# Designing a minibinder against molybdenum cofactor guanylyltransferase

The target is molybdenum cofactor guanylyltransferase from an unclassified Alteromonas, or possibly one domain of it.

Target sequence: MKVGVVLNGGKSTRMGRDKAQLIKDGRSLLAHATSILQSCDLDKIVESGSVAGIQDTFQHKGPVGGIYSVIHALNMQPKDILLVVPNDMPALKEHTLNLLLQRCIESKQSTIFSQFYLPAAIYLDEQHLAFAATIKQHRGLPLKQLLNVAPLHQIDESSVNIHPNEFLNINTPQDWKSFS

Starting binder, 69 residues: MKEEIINGAAAIDTEKASYFLSGKLKKKGKKIRFFPQRVLNLNSGDVVDPEKVSAELIRRVEEVQRAAQ

Modelled complex:
Amino acid sequence: MKVGVVLNGGKSTRMGRDKAQLIKDGRSLLAHATSILQSCDLDKIVESGSVAGIQDTFQHKGPVGGIYSVIHALNMQPKDILLVVPNDMPALKEHTLNLLLQRCIESKQSTIFSQFYLPAAIYLDEQHLAFAATIKQHRGLPLKQLLNVAPLHQIDESSVNIHPNEFLNINTPQDWKSFS
Amino acid sequence: MKEEIINGAAAIDTEKASYFLSGKLKKKGKKIRFFPQRVLNLNSGDVVDPEKVSAELIRRVEEVQRAAQ
């Protein structure tokens, strides 16, 4: 099973009620992240951190907690894939995610672009499942810890036609003005 | 007695850092030996060389696994 995950835990305070100002081409940042995931060969797309029916969103704030909630809710197994996208990278492109997913499938390893822990394709390993089951407190560990419990394949951006600007985060309205 | 080899994992807190360790458990009767294959410092996120894991960390994983039987 291949599952797309949009990270939507916590609200940026600097992005508060000005999110409408970041609409480009009729889309919010969340809608953009969802749209580029829809271009990928995925079985399901879910939103982490704001799904009202999942109790873990109240107990675990952070990407690892959200990912664990998805794994548990969907009963995901070793060799299943999560393609994880942040909702604050408006320049992230469909072909970049498709390449990431393709390289994950080919290598049978979790895959990132070097120097960036998001977006990430997680090739589920028994070690990821053991990690989630073993950690008593899902206390908002960074995604780096989850990715590093199993082998990690890294794509060198310079070896592919992918511009680092695709990975820029937008945290404020000023960031958005500079980006456009 | 037959030896059984299974996967095992544990989180161990020390004075310096918390560690996640995974690898193989070799069970023969009541005896358990742990052979680390993946070790992660949970505070830094860094991967630790399994060959540099202290005997004390290995013993603590073995104790946790025996208690879980």
């Amino acid at each position: 099973m291949k599952v797309g995950v949009v990270l939507n835990g916590g609200k940026s305070t600097r992005m508060g009620r000005d999110k409408a100002q970041l609409i480009k081409d009729g889309r919010s940042l969340l809608a953009h992240a969802t749209s580029i995931l829809q271009s990928c060969d995925l079985d399901k797309i879910v939103e982490s951190g704001s799904v009202a029916g999942i109790q873990d969103t109240f107990q675990h704030k952070g990407p690892v907690g959200g990912i664990y909630s998805v794994i548990h809710a969907l009963n995901m197994q070793p060799k299943d894939i999560l393609l994880v996208v942040p909702n604050d990278m408006p320049a992230l492109k469909e072909h970049t995610l498709n390449l990431l997913l393709q390289r994950c499938i080919e290598s049978k390893q979790s895959t990132i672009f070097s120097q960036f822990y998001l977006p990430a394709a997680i090739y589920l390993d028994e070690q990821h499942l053991a990690f989630a089951a073993t950690i008593k407190q899902h206390r908002g560990l960074p995604l780096k810890q989850l990715l590093n419990v199993a082998p990690l394949h890294q794509i060198d951006e310079s070896s592919v036609n992918i511009h680092p600007n695709e990975f820029l985060n937008i945290n404020t309205p000023q960031d958005w003005k500079s980006f456009s | 007695m037959k030896e059984e080899i299974i996967n095992g994992a544990a989180a161990i807190d020390t004075e310096k850092a918390s560690y996640f360790l995974s690898g193989k458990l070799k069970k023969k009767g009541k005896k358990i030996r742990f052979f680390p294959q993946r070790v992660l410092n949970l505070n830094s996120g860094d991967v630790v060389d399994p060959e540099k894991v202290s005997a004390e960390l290995i013993r603590r994983v073995e104790e946790v696994q025996r208690a879980a039987q």

The target site has helical residues (E126, Q127, A130, F131, T134, Q137, K144, Q145, N148, V149) and loop residues (H138, L141, A150, P151, L152). All structures and outcomes here come from computation, and none has been measured.

Every edit is to the binder, and each mutant is built on and compared with the baseline, the best design so far. The starting binder cannot be placed on the target with confidence.

## 1. N7F/D13K

With N7F/D13K, predicted binding is far stronger. A defined complex appears, in which F7, on the binder's first strand, lies against target E126, Q127 and A130. Its ring can cover alanine and the carbon stems of polar side chains better than a small amide can. K13, on the same strand, makes no lasting contact, so F7 is the likelier contributor, though neither edit is tested alone. Both enter the baseline.

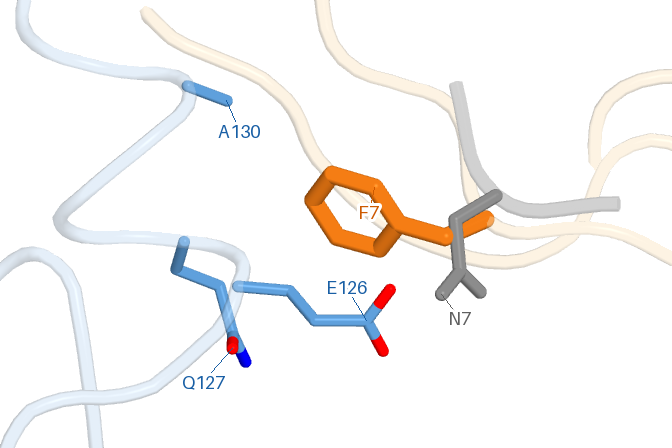
N7F beside target E126, Q127 and A130, with the old side chain gray, the new one orange and target residues blue. These views use one predicted model apiece and draw its polar contacts as dashes; the text follows the consensus of the predictions, so the two can differ.

## 2. K2E/F7Y/L40I/G45D

K2E/F7Y/L40I/G45D ranks far worse. No reliable complex remains. In the baseline, L40 on the fourth strand rests on target F131, Q145, N148 and V149, and the backbone of loop residue G45 hydrogen-bonds to N148. Aspartate may not suit that loop's shape, but the reshaped side chain at 40 or the added hydroxyl at 7 could also matter. K2 has no steady contact to lose.

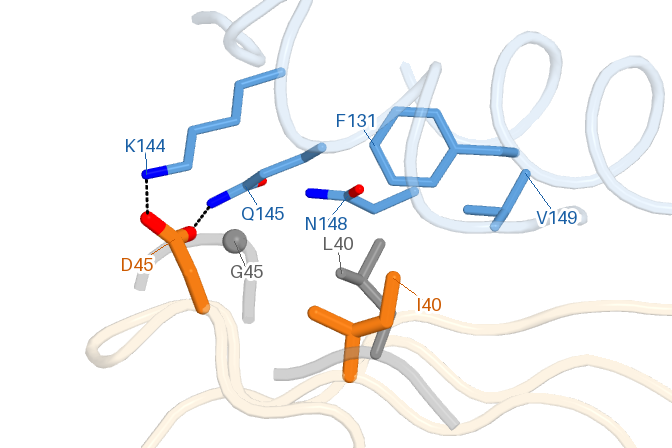
L40I and G45D with target F131, K144, Q145, N148 and V149.

## 3. L42I/G45I

L42I/G45I is expected to hurt greatly. The binder's placement becomes uncertain. Baseline L42, in the loop after the fourth strand, touches target F131 and T134 while its backbone hydrogen-bonds to Q145. Isoleucine branches next to the backbone, so it may distort this loop at either position, especially in place of flexible glycine.

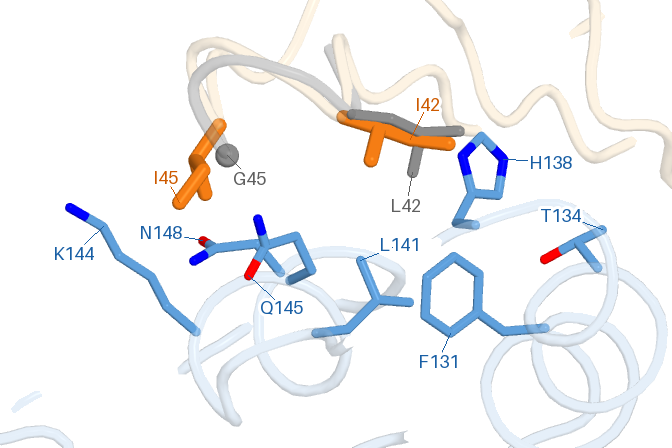
L42I and G45I with target F131, T134, Q145 and N148.

## 4. L42R/D46Q

Predicted binding is much weaker for L42R/D46Q. The model finds no dependable pose. Arginine brings charge where leucine meets target F131, and neutral glutamine cannot keep the salt bridge from binder loop residue D46 to target K144. Either could explain the loss.

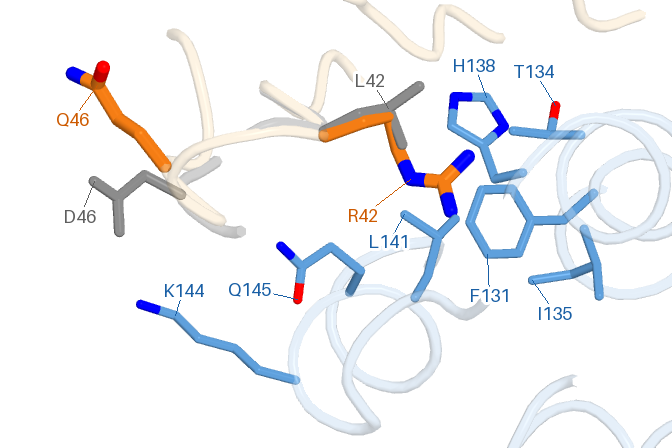
L42R and D46Q laid onto the baseline pose, near target F131, T134, K144 and Q145.

## 5. F7I/F20Y/L42F/G45A

F7I/F20Y/L42F/G45A ranks far below the baseline. It has no settled position on the target. Binder F20, on the second strand, normally sits against target A130 and F131, where a hydroxyl may be hard to bury. The other edits remove the ring at 7, enlarge 42 and add a methyl at 45. Hydrophobic character alone is evidently not enough.

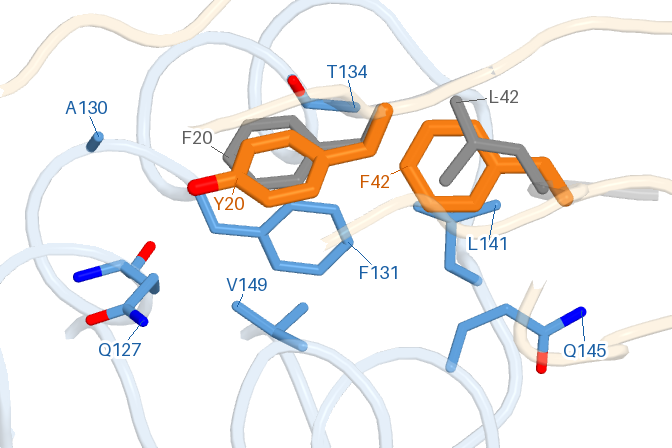
F20Y and L42F overlaid on the baseline pose, near target A130, F131 and T134.

## 6. I6V/A11G/L40V/N43L

I6V/A11G/L40V/N43L is expected to help. The smaller V40 keeps target Q145, N148 and V149 but gives up F131. Binder L42 shifts its packing from T134 to Q145, and S18, on the second strand, gains a hydrogen bond to target H138.

The other edits change little locally. Position 6 stays clear of the target, 11 on the first strand still grazes T134, and loop position 43 still grazes Q145. Smaller side chains may let the sheet settle differently, but no single edit can be credited. All four join the baseline.

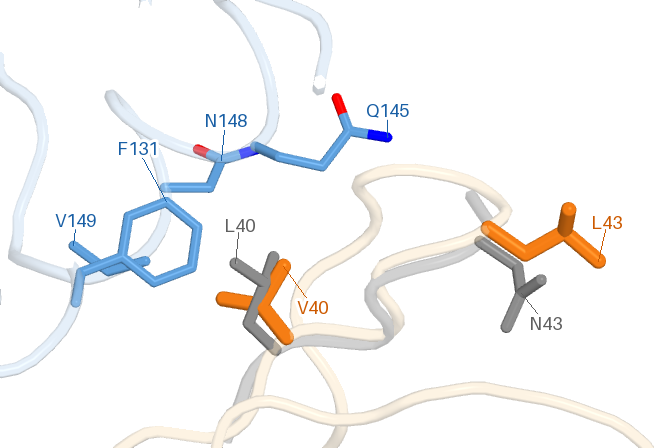
L40V and N43L with target F131, Q145, N148 and V149.

## 7. V40L/S44Y/G45Y/V47M

For V40L/S44Y/G45Y/V47M, predicted binding is far weaker. The complex is no longer well defined. Baseline S44 brushes target K144 and Q145, while G45 and V47 engage N148. Two tyrosines and a longer methionine may overcrowd this loop. Leucine at 40 is less suspect, since mutant 1 accommodates it.

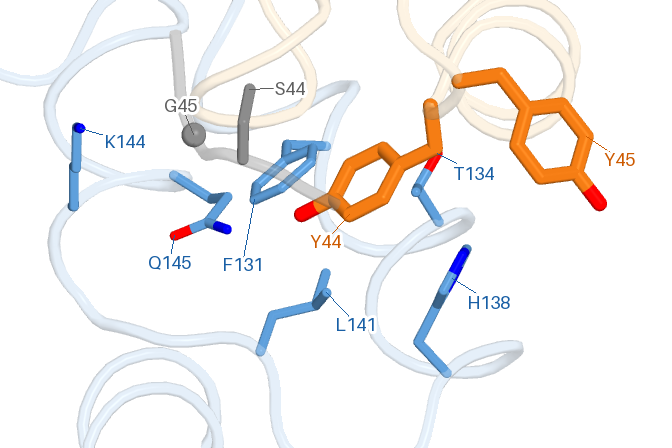
S44Y and G45Y superimposed on the baseline pose, near target H138, L141, K144 and Q145.

## 8. G11A/K13D

G11A/K13D ranks worse. Both edits restore starting residues. A11 presses on target T134, which glycine only skims, and D13 hydrogen-bonds to H138, whereas lysine lightly touches Q137 and H138. However, binder S18 loses its own bond to H138. That bond may be worth more than the new contacts.

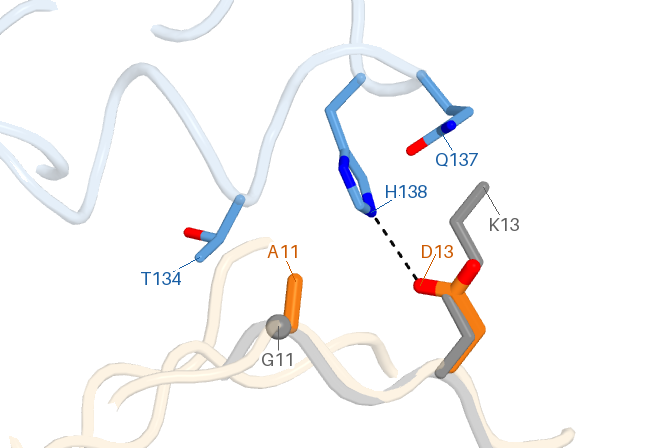
G11A and K13D with target T134, Q137 and H138.

## 9. F7Y/L42E

F7Y/L42E is expected to hurt badly. The binder loses its defined pose. Glutamate puts a charge where L42 covers target F131 and Q145, and burying charge is costly. Yet F7Y also appears in mutant 2, so the tyrosine may share responsibility.

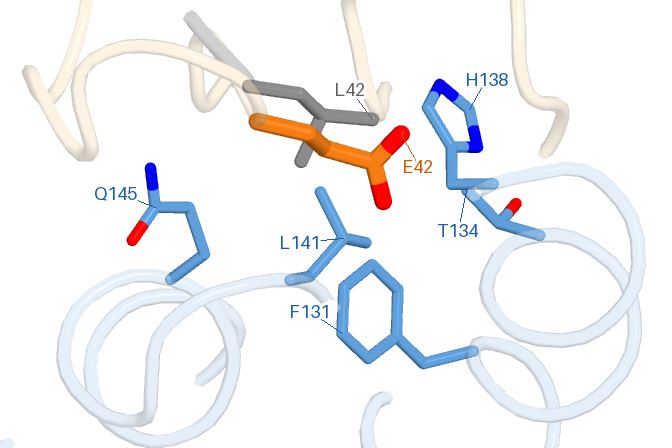
L42E laid onto the baseline pose, near target F131, T134 and Q145.

## 10. F7E/A9E/S18P/F20E

F7E/A9E/S18P/F20E makes predicted binding much weaker. No credible placement emerges. Baseline F7, A9 and F20 surround target A130, with F20 also reaching F131 and V149. Three glutamates probably suit this largely nonpolar patch poorly, particularly with target E126 nearby. Proline removes the hydroxyl at 18 and may disrupt the second strand.

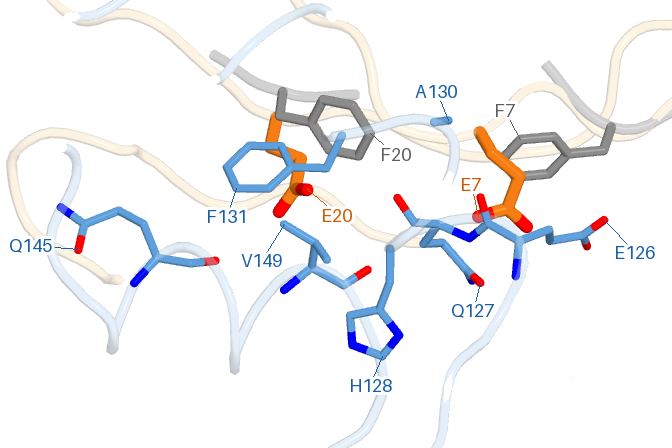
F20E and F7E overlaid on the baseline pose, near target E126, A130, F131 and V149.

## 11. K2E/K26I

K2E/K26I ranks about level with the baseline, which is kept. Neither position 2, in a loop, nor 26, on the third strand, holds a steady target contact before or after. This suggests that K2E is not what troubles mutant 2.

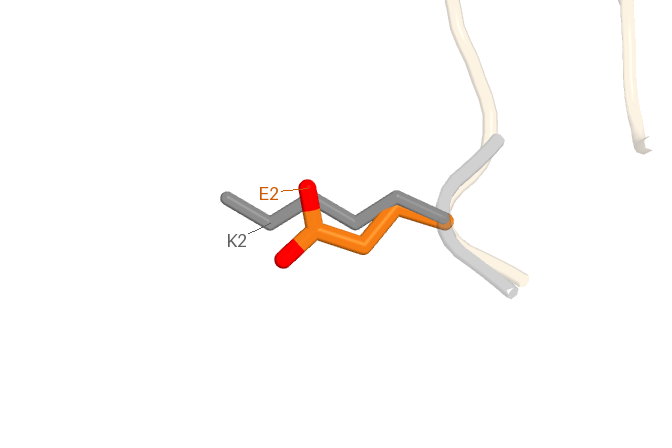
K2E, with no target residue close enough to draw.

## 12. G11T/F20D/S22M/V40L

G11T/F20D/S22M/V40L ranks much worse. Its pose is unresolved. The clearest suspect is F20D, which replaces the ring against target A130, F131 and V149 with a short, charged group. The other edits add bulk, including at S22, a second-strand residue that just reaches target Q127 and V149.

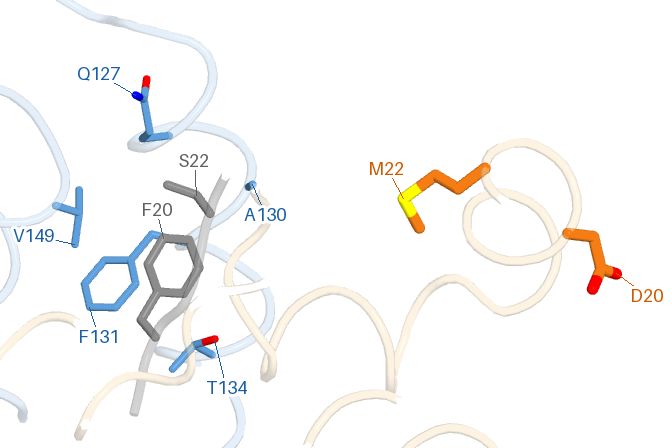
F20D and S22M superimposed on the baseline pose, near target Q127, A130, F131 and V149.

## 13. G11P/F20V/S22Q/L42W

Predicted binding becomes far weaker with G11P/F20V/S22Q/L42W. Nothing fixes the binder reliably in place. Binder F20 and L42 both meet target F131, and valine may leave a gap where tryptophan crowds. Proline at 11 also removes a backbone hydrogen-bond donor from a strand, while the effect of the longer Q22 is unclear.

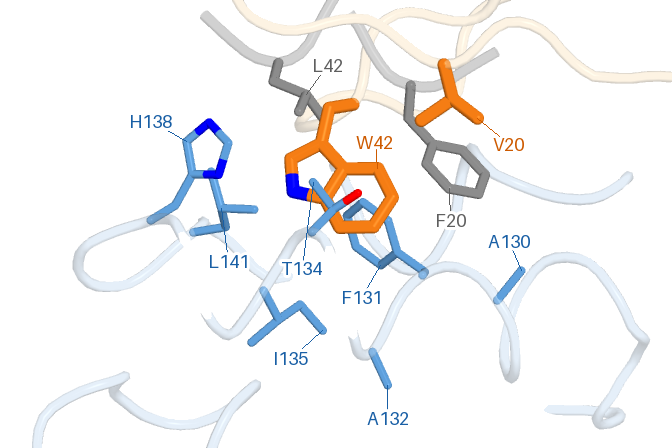
L42W and F20V laid onto the baseline pose, near target A130, F131 and T134.

## 14. A9F/G11S/K13S/R38M

A9F/G11S/K13S/R38M is expected to hurt substantially. The complex persists, with F9 covering target A130 more fully than alanine and S11 hydrogen-bonding to T134. S13 loses lysine's light contacts. On the fourth strand, M38 still lies against target V149 and A150 but lacks arginine's hydrogen bonds to the backbone of N148 and A150. The bond from binder S18 to target H138 also disappears, so the polar losses plausibly outweigh the gains.

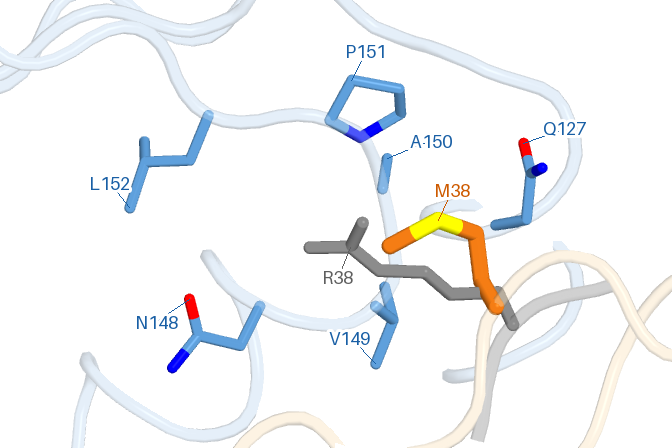
R38M with target N148, V149, A150 and P151.

## 15. K2E/N41D

K2E/N41D leaves predicted binding essentially unchanged, and neither edit is kept. Position 2 remains out of contact. Position 41, on the fourth strand, only grazes target Q145 as either residue, which probably explains why it tolerates a charge.

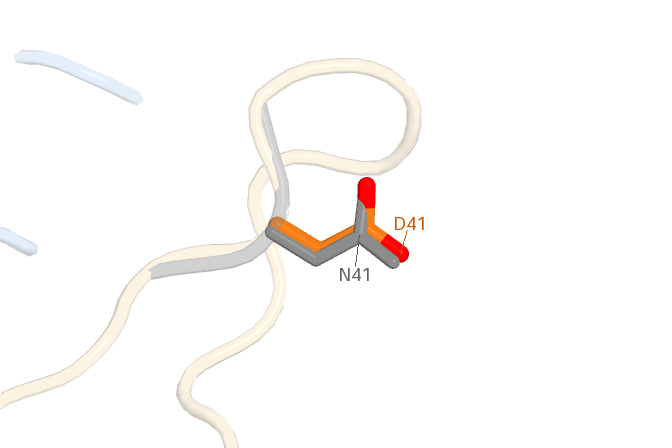
N41D, with no target residue near enough to show.

## 16. F7M/F20Q/L42V/V47I

F7M/F20Q/L42V/V47I ranks far worse. The model cannot place it confidently. Both aromatic rings around target A130 are gone, the shorter V42 may fall short of F131, and I47 adds bulk beside N148. These effects cannot be separated.

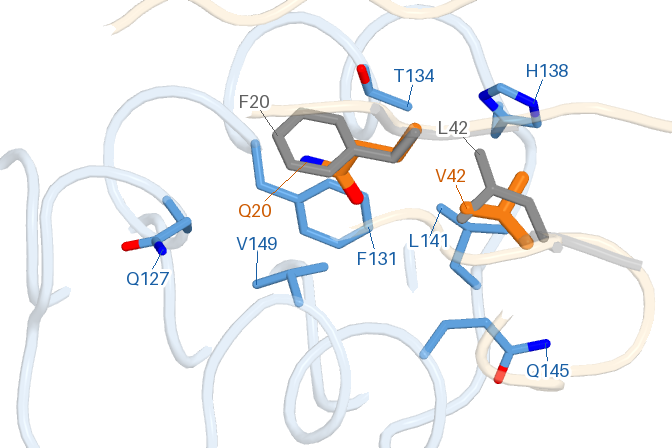
F20Q and L42V overlaid on the baseline pose, near target F131, Q145 and V149.

## The resulting design

The overall best is mutant 6, carrying I6V/N7F/A11G/D13K/L40V/N43L. It ranks far better than the start and has a confidently predicted interface.

Final sequence: MKEEIVFGAAGIKTEKASYFLSGKLKKKGKKIRFFPQRVVNLLSGDVVDPEKVSAELIRRVEEVQRAAQ

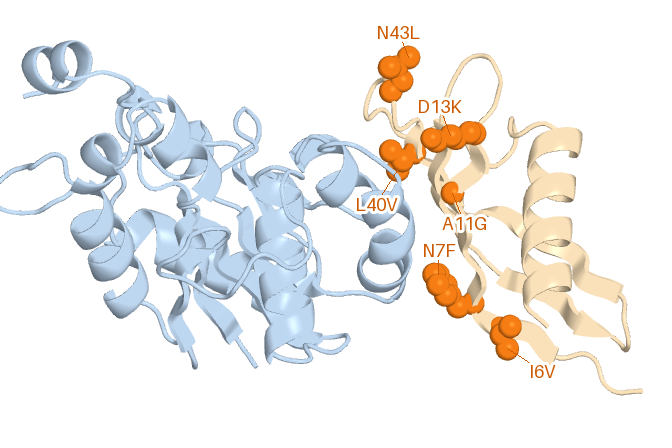
The whole final complex, with the target pale blue, the binder pale orange and side chains that differ from the start as orange spheres.

## What this target wants

The predictions favor phenylalanine at binder position 7, against target E126, Q127 and A130, and at 20, against A130, F131 and V149. Beside them, they favor medium-sized aliphatic side chains: L42 on target F131 and Q145, V40 on Q145, N148 and V149, and V47 on N148.

Polar contacts complete the modelled interface. Binder R38 hydrogen-bonds to the backbone of target N148 and A150, S18 bonds to H138, and D46 pairs with K144. The backbones of binder L42 and G45 bond to target Q145 and N148, respectively. The S18 bond appears only in designs with glycine at 11, which may leave room for it.

The predictions disfavor charge in the hydrophobic patch, prolines in the strands, bulk at 44 and 45, and trading established hydrogen bonds for new contacts. Every mutant that replaces F7, F20, L42 or G45 loses its pose, even with similar residues, whereas positions 2, 26 and 41 tolerate the edits tried. Because edits always come in groups, these preferences for individual positions remain inferences.